Student: The target is Halobacterial output domain-containing protein, with this sequence: MGSRSDTPIDSTTDFEELAARLRTQSDNAPGSDTERVTIRSLEAVDADALSELLEAEESEGTAPGELVFVLSRANAELLVEREFDVDDVDELEDVLGRAVQVEDEMPDDTILLLDPDAVDGEAIDDPDAIACGIVGTDH

The starting design is an 82-residue minibinder: SYLEREIRRAERVLEELERFFEREGISKEELRMLRRRAVKVFKRLKRLERMAKGNERLRRKAKRLIERVKVLLRRIFGRLAQ

Predicted starting complex, target first:
């Protein structure tokens, strides 16, 4: 199955490129659309990391339940199997109270929490509605 | 039985967590601690449910408690996002 029409974020979004832009600090060029994106350094992909992103991301235009976690497959499996010991991503969504979108193209060191309307391709339409967690390789 | 005792113990912990969550003025640090405890109870109940295979009464009780912990976790995550 190619694109799923019922995923919160359109499958035309280029998560690999988006994550690369957010990770490299080159996204801080003057006038860059990434300038206001919240970026956090995370020790690990765990419940504390998810909480940290939720606490960091506050948007007046987005209800708390509308933000979506975007995870690599490896990170989704780690949260499902090890951190929460749930049966699948659907049960993880129940626990978190929000959608979780699994994207094979997401780097394993990156977690996104975003409003689906905040991105278009690799372009950022609303940087205040995006939080990015970057997992350190030495932690 | 061992399973029945452990399920009752998990139920008592869950009740304590639910009461703690309703405290007025709970801090975000306390919410994070509560989340960690709730995840532990959740995982314990999932194991107990699997062990109760063949005892439908205990299995259903564990499932009901699992649903209650999911509600609690959803509420905790919701308040951490505020």
């Amino acid at each position: 199955m190619g694109s799923r029409s019922d995923t919160p974020i359109d499958s035309t979004t280029d998560f690999e490129e988006l994550a690369a832009r957010l990770r490299t600090q080159s996204d801080n060029a003057p006038g860059s659309d990434t300038e206001r994106v919240t970026i956090r350094s995370l020790e690990a992909v765990d419940a504390d990391a998810l909480s940290e992103l939720l606490e960091a991301e506050e948007s007046e235009g987005t209800a708390p339940g509308e933000l979506v976690f975007v995870l690599s497959r490896a990170n989704a499996e780690l949260l499902v199997e090890r951190e929460f010991d749930v049966d699948d991503v659907d049960e993880l969504e129940d626990v978190l109270g929000r959608a979780v979108q699994v994207e094979d193209e997401m780097p394993d060191d990156t977690i996104l929490l975003l409003d689906p309307d905040a991105v278009d391709g690799e372009a950022i339409d609303d940087p205040d509605a995006i939080a990015c967690g970057i997992v350190g390789t030495d932690h | 039985s061992y399973l029945e005792r452990e399920i009752r113990r998990a139920e008592r912990v869950l009740e304590e967590l639910e009461r703690f969550f309703e405290r007025e003025g709970i801090s975000k640090e306390e919410l994070r601690m509560l989340r960690r405890r709730a995840v532990k109870v959740f995982k314990r109940l999932k194991r107990l449910e699997r062990m109760a295979k063949g005892n439908e009464r205990l299995r259903r009780k564990a499932k009901r408690l699992i649903e209650r912990v999911k509600v609690l976790l959803r509420r905790i995550f919701g308040r951490l996002a505020q």

Tutor: All structures and binding effects discussed here are computed predictions, and none is a measurement.

Student: What does Val39Asp do in the binder's second helix?

Tutor: It is predicted to weaken binding. Val39 rests against the target's Phe84, which aspartate only grazes. The binder's Arg35 and Lys43 also lose hydrogen bonds, though its Arg74 gains one. A carboxylate is probably a poor neighbor for an aromatic ring on such an acidic surface.

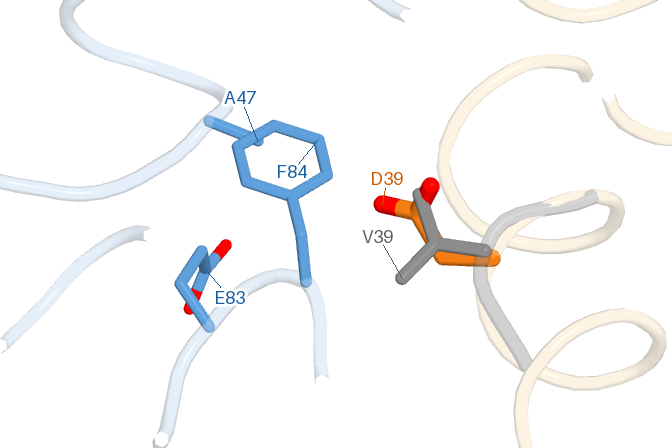
Val39Asp near the target's Ala47, Glu83 and Phe84, with the old side chain gray, the new one orange and target residues blue. Here and below, any dashes link polar atoms that lie close in one sampled model; the text goes by what most predictions agree on, which may be fewer bonds.

Student: What about Leu73Val, in the third helix?

Tutor: That is a large predicted loss. Leu73 sits against the target's Val95, and with valine the complex has no reliable modelled arrangement. Valine is shorter and less suited to helices, and either could matter.

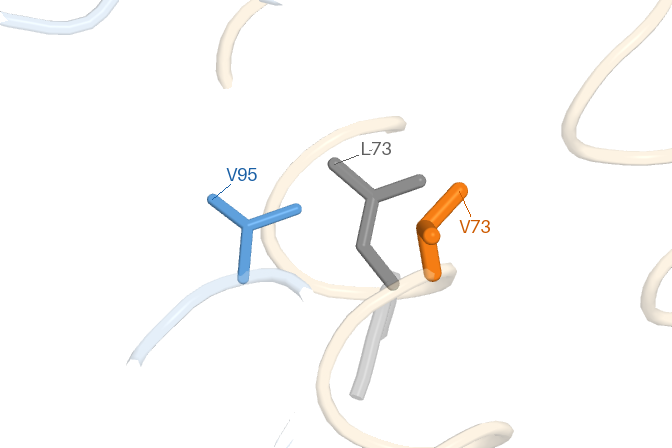
Leu73Val beside the target's Val95.

Student: And Phe42Lys, in the second helix?

Tutor: It is predicted to be very harmful. Phe42 lies against the target's Val86, whereas the lysine variant cannot be placed with confidence. Despite the target's many acids, this spot seems to need a hydrophobic group more than a positive charge.

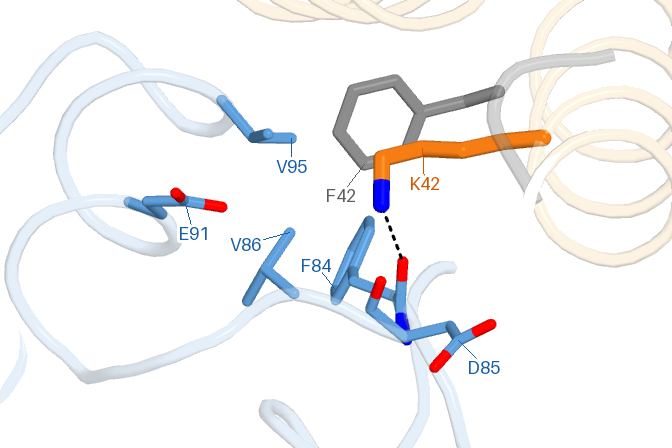
Phe42Lys with the target's Phe84, Asp85, Val86, Glu91 and Val95.

Student: How does Lys40Glu/Leu80Ile fare?

Tutor: It is a predicted gain and becomes the incumbent. Position 40, in the second helix, makes no lasting target contact with either side chain. In the third helix, Ile80 keeps leucine's contact with the target's Glu55 and adds Ser51. The binder's Arg74 gains a hydrogen bond to the backbone of the target's Asp94, while its Lys28 slips off Glu55. Isoleucine's branching may fit better, but the swaps arrive together, so neither can take the credit.

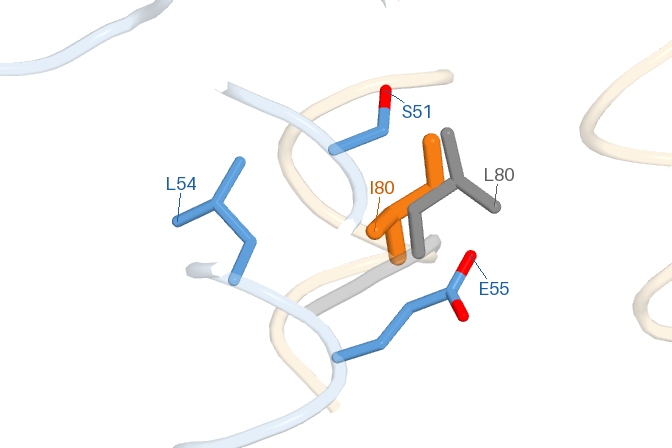
Leu80Ile with the target's Ser51, Leu54 and Glu55.

Student: What does Leu73Val do on this new incumbent?

Tutor: It is inferior by the score, though less severely than before. Val73 still touches the target's Val95, but the binder's Phe77 no longer does. Leucine may help hold that hydrophobic cluster together.

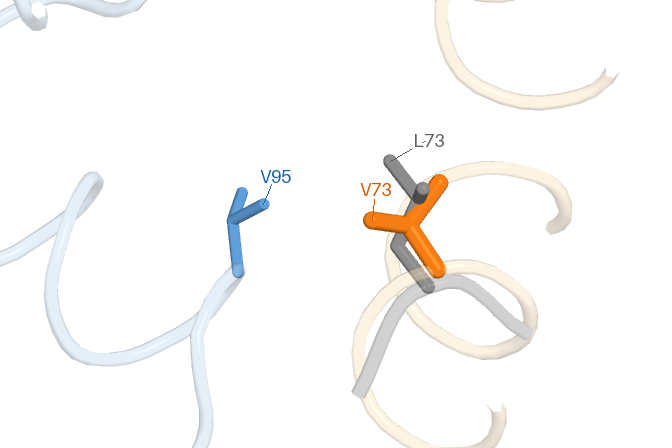
Leu73Val and the target's Val95.

Student: What happens with Lys43Asn, in the second helix?

Tutor: It is predicted to weaken binding sharply. Lys43 donates a hydrogen bond to the backbone of the target's Arg82, and with asparagine no dependable binding geometry emerges. The shorter, neutral side chain probably lacks the reach and charge this site favors.

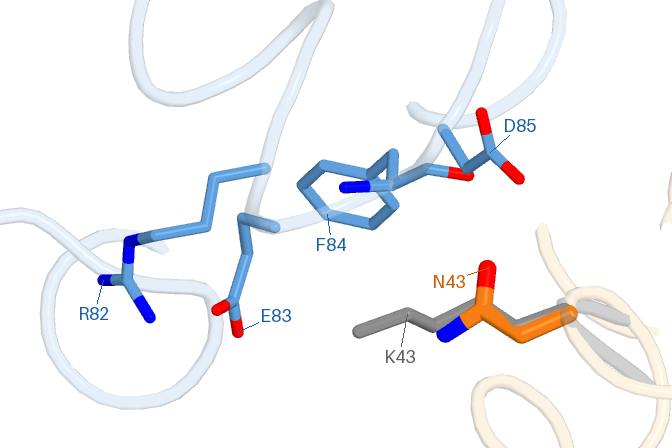
Lys43Asn laid onto the earlier design's pose, with the target's Arg82, Glu83, Phe84 and Asp85.

Student: And Ala81Lys, at the end of the third helix?

Tutor: This is a large predicted loss. Ala81 nestles against the target's Leu54, while the lysine variant has no trustworthy placement. Repulsion from the target's nearby Arg98 is a possible cause, but there are no new contacts to confirm it.

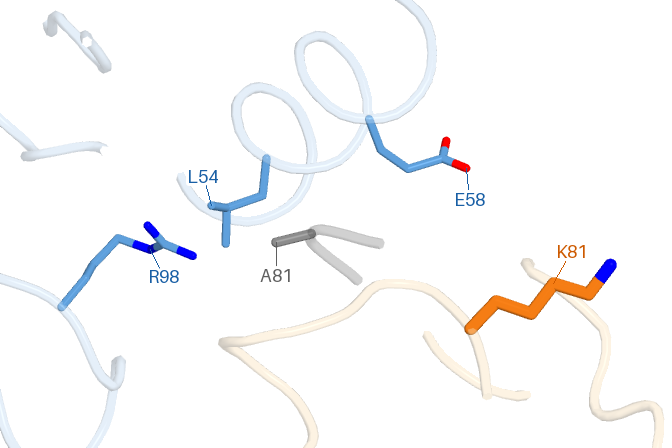
Ala81Lys laid onto the earlier design's pose, with the target's Leu54, Glu58 and Arg98.

Student: How about Lys43Arg?

Tutor: It is predicted to be helpful and joins the incumbent. The backbone hydrogen bond moves from the target's Arg82 to Glu83, and the arginine also leans on Asp85. It keeps the positive charge and offers a broader hydrogen-bonding head, which fits the idea that reach and charge matter here.

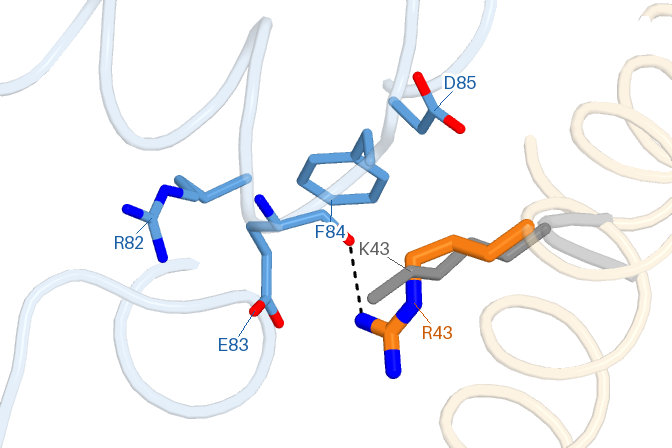
Lys43Arg with the target's Arg82, Glu83, Phe84 and Asp85.

Student: What does Lys70Glu do in the third helix?

Tutor: It is predicted to be harmful. Lys70 lies along the target's Glu91 and forms a salt bridge with it. Glutamate puts a negative charge beside that acid instead, and the binder's Lys46 loses its bridge to the target's Asp87. Attraction has likely turned into repulsion.

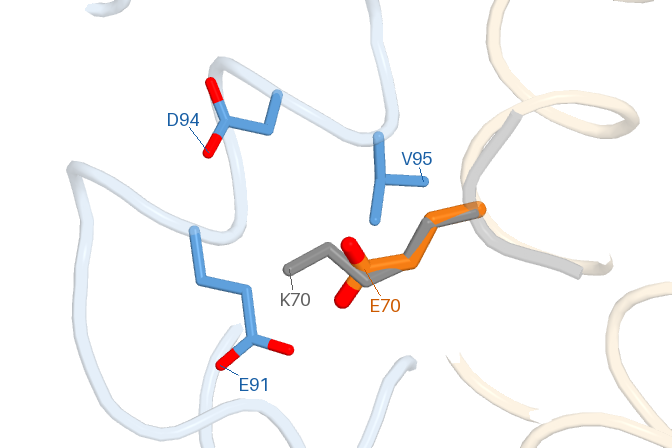
Lys70Glu with the target's Glu91, Asp94 and Val95.

Student: And Lys28Tyr, early in the second helix?

Tutor: The swap is inferior by the score. In this incumbent, Lys28 forms a salt bridge with the target's Glu58. Tyrosine rests against Glu55 instead, and that neutral contact apparently does not replace the charge pair.

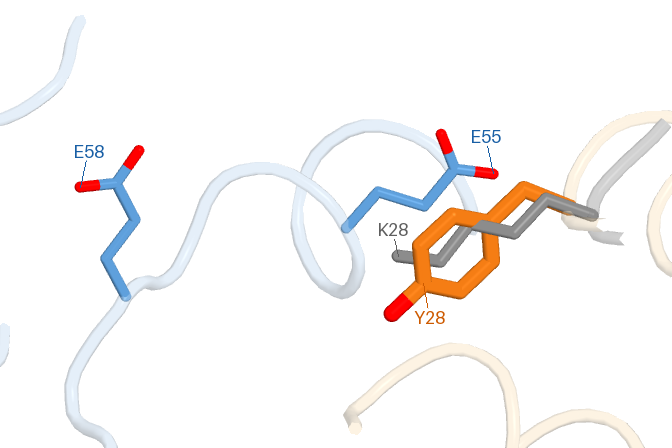
Lys28Tyr with the target's Glu55 and Glu58.

Student: What about Arg35Leu, further along that helix?

Tutor: It is predicted to strengthen binding and is carried forward. Arg35 touches the target's Ala47, forms a salt bridge with Asp48 and hydrogen-bonds to Ser51. Leucine keeps only the Ala47 contact, but the binder's Arg36 now settles against Asp48 and its Val39 against Glu83. A compact hydrophobic side chain may let its neighbors sit closer, outweighing the lost polar contacts.

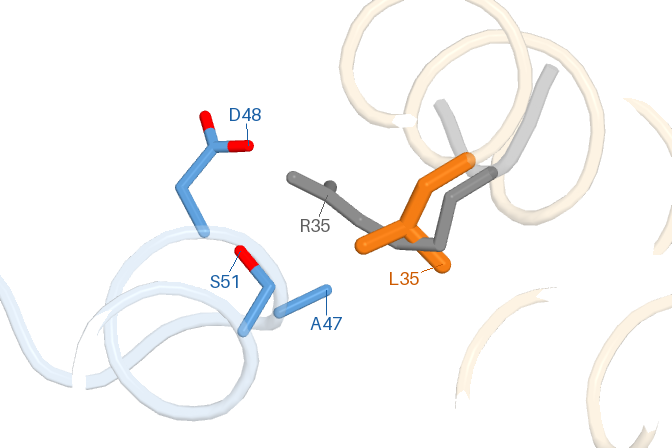
Arg35Leu with the target's Ala47, Asp48 and Ser51.

Student: How does Lys28Arg/Leu35Phe compare?

Tutor: The pair is a predicted loss. Arg28 keeps the contact with the target's Glu55 and adds a bridge to Glu58, while Phe35 reaches Phe84 as well as Ala47. The binder's Arg32 gains contacts too. However, its Val39 leaves Glu83, and its Lys46 loses the bridges to Asp87 and Glu91. Gains at one end of the helix may come at the other end's expense, though neither swap can be singled out.

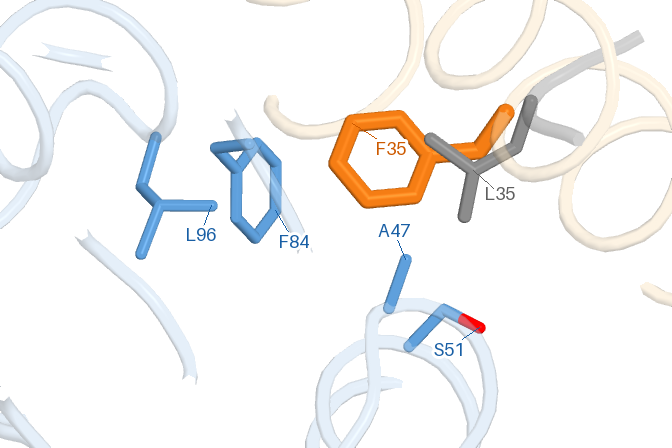
Leu35Phe with the target's Ala47, Ser51, Phe84 and Leu96.

Student: And Arg50Val, late in the second helix?

Tutor: It is predicted to weaken binding. Arg50 forms a salt bridge with the target's Asp85, whereas valine makes no persistent contact, presumably being too short and uncharged. The binder's Lys70 also comes away from the target's Val95.

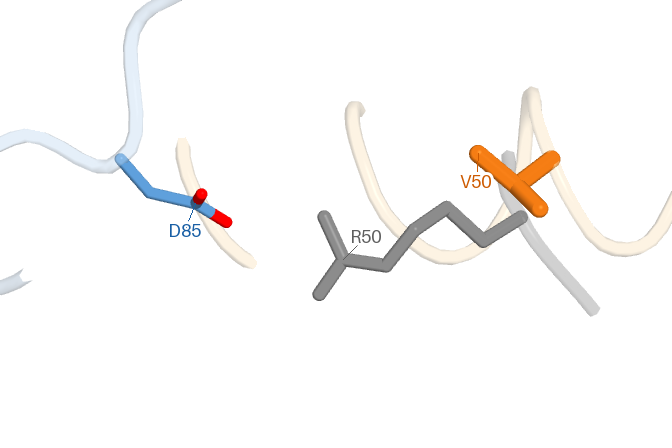
Arg50Val and the target's Asp85.

Student: What does Lys70Pro do?

Tutor: It is far inferior by the score. Lysine pairs with the target's Glu91 and touches Val95, while proline merely brushes Val95. The binder's Lys46 loses its bridges to Asp87 and Glu91, although its Arg32 gains contact with Glu52. Besides removing the charge, proline lacks a backbone amide hydrogen and probably distorts the helix.

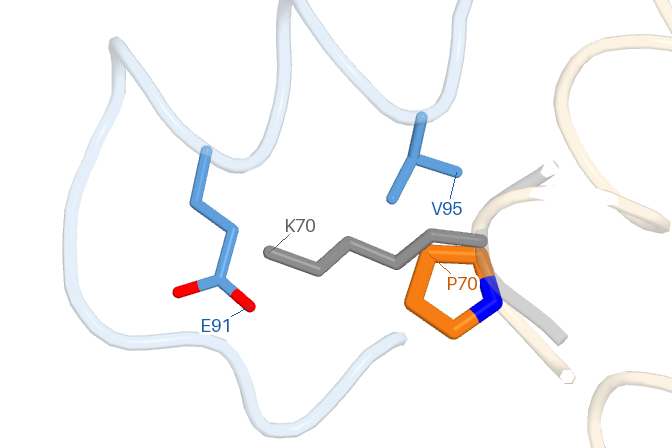
Lys70Pro with the target's Glu91 and Val95.

Student: What about Arg32Met/Lys70Glu?

Tutor: Together they are predicted to be very harmful. In the second helix, Met32 trades arginine's bridge with the target's Glu55 for contact with Ser51. Glu70 keeps Val95 but loses Glu91 and sits near the like-charged Asp94. The binder's Arg36, Val39 and Lys46 lose contacts, while its Phe42 gains Val95. Lys70Glu alone is a milder predicted loss on an earlier incumbent, so Arg32Met may add to the cost, but it is never tested alone.

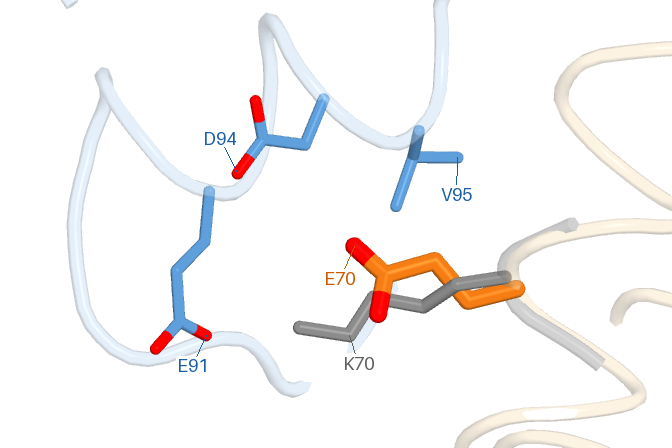
Lys70Glu with the target's Glu91, Asp94 and Val95.

Student: And Ala81Glu?

Tutor: It is predicted to be harmless but brings no clear gain, so alanine stays. Glutamate keeps the contact with the target's Leu54, touches Pro64, hydrogen-bonds to the Gly65 backbone and forms a salt bridge with Arg98. These contacts don't explain the lack of improvement. They do show room for a long side chain, suggesting that lysine's problem here is its charge.

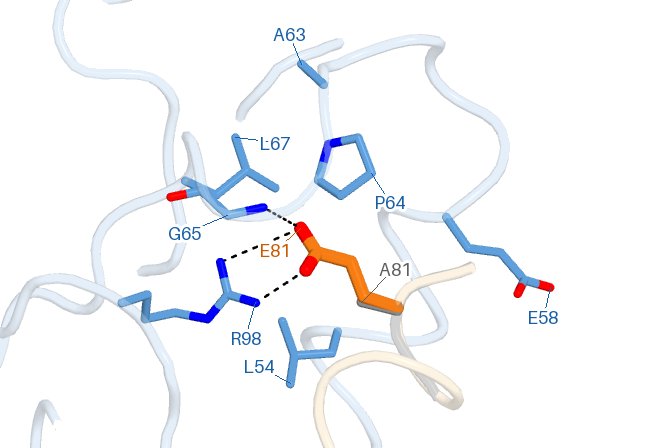
Ala81Glu with the target's Leu54, Glu58, Ala63, Pro64, Gly65, Leu67 and Arg98.

Student: What happens with Gln82Met, at the binder's tail?

Tutor: It is about level by the score and is not kept. Either side chain only skims the target's Glu58, so this position probably contributes little. The binder's Val39 loses contact with Glu83, at no evident cost.

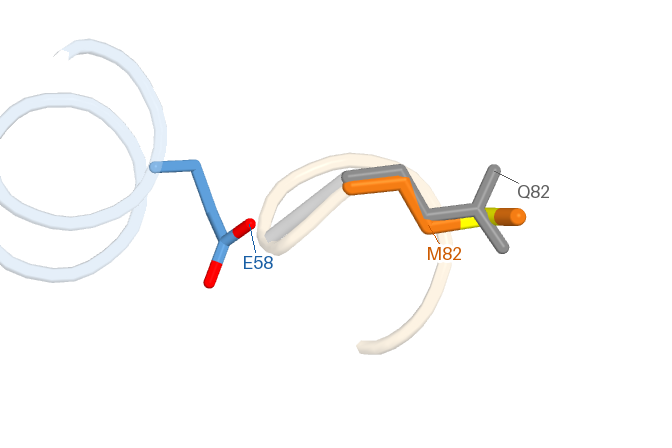
Gln82Met beside the target's Glu58.

Student: How does Lys46Phe fare, in the second helix?

Tutor: It is a large predicted loss. Lys46 hydrogen-bonds to the backbone of the target's Asp85 and bridges to Asp87 and Glu91. Phenylalanine lies against Asp85 and Val86 but can make none of those polar interactions. The binder's Phe42 gains Val95, while its Lys70 stops resting on Glu91 and Val95. This acidic cluster seems to need a positive partner.

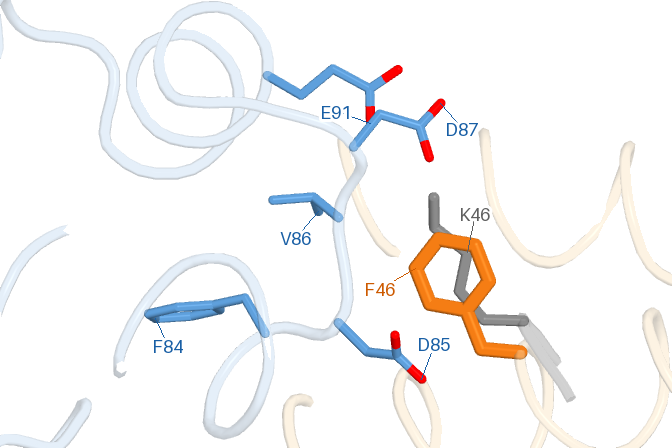
Lys46Phe with the target's Phe84, Asp85, Val86, Asp87 and Glu91.

Student: Which design comes out best overall?

Tutor: The one carrying Arg35Leu/Lys40Glu/Lys43Arg/Leu80Ile. It is far superior to the start by the score, and its interface is predicted with confidence. Its sequence is: SYLEREIRRAERVLEELERFFEREGISKEELRMLLRRAVEVFRRLKRLERMAKGNERLRRKAKRLIERVKVLLRRIFGRIAQ

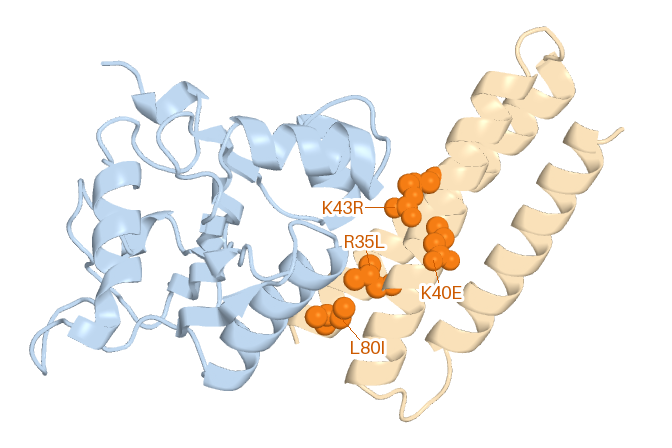
The final complex, with the target pale blue, the binder pale orange and side chains that differ from the start as orange spheres.

Student: So what does this target want from a binder?

Tutor: The predictions favor a hydrophobic center ringed by positive charges. In the center, the binder's Val39, Phe42, Leu73 and Phe77 cover the target's Leu54, Phe84, Val86, Val95 and Leu96, though Phe77 is never varied. Beside them, leucine at 35 suits Ala47, and isoleucine at 80, favored only as part of a pair, meets Ser51 and Glu55.

Around that center, the predictions favor long, positive side chains on the binder: Arg43 at the target's Glu83, Lys46 at Asp87 and Glu91, Arg50 at Asp85, Lys70 at Glu91, and Lys28 near Glu55 and Glu58. The binder's Arg32, Arg36 and Arg74 add polar contacts, but their individual worth is untested.

The predictions argue against aspartate at 39, lysine at 42, valine at 73, neutral replacements at 28, 43, 46 or 50, and glutamate or proline at 70. Positive charge is not welcome everywhere: position 35 does better with leucine, and position 81, near the target's Arg98, tolerates alanine or glutamate but not lysine.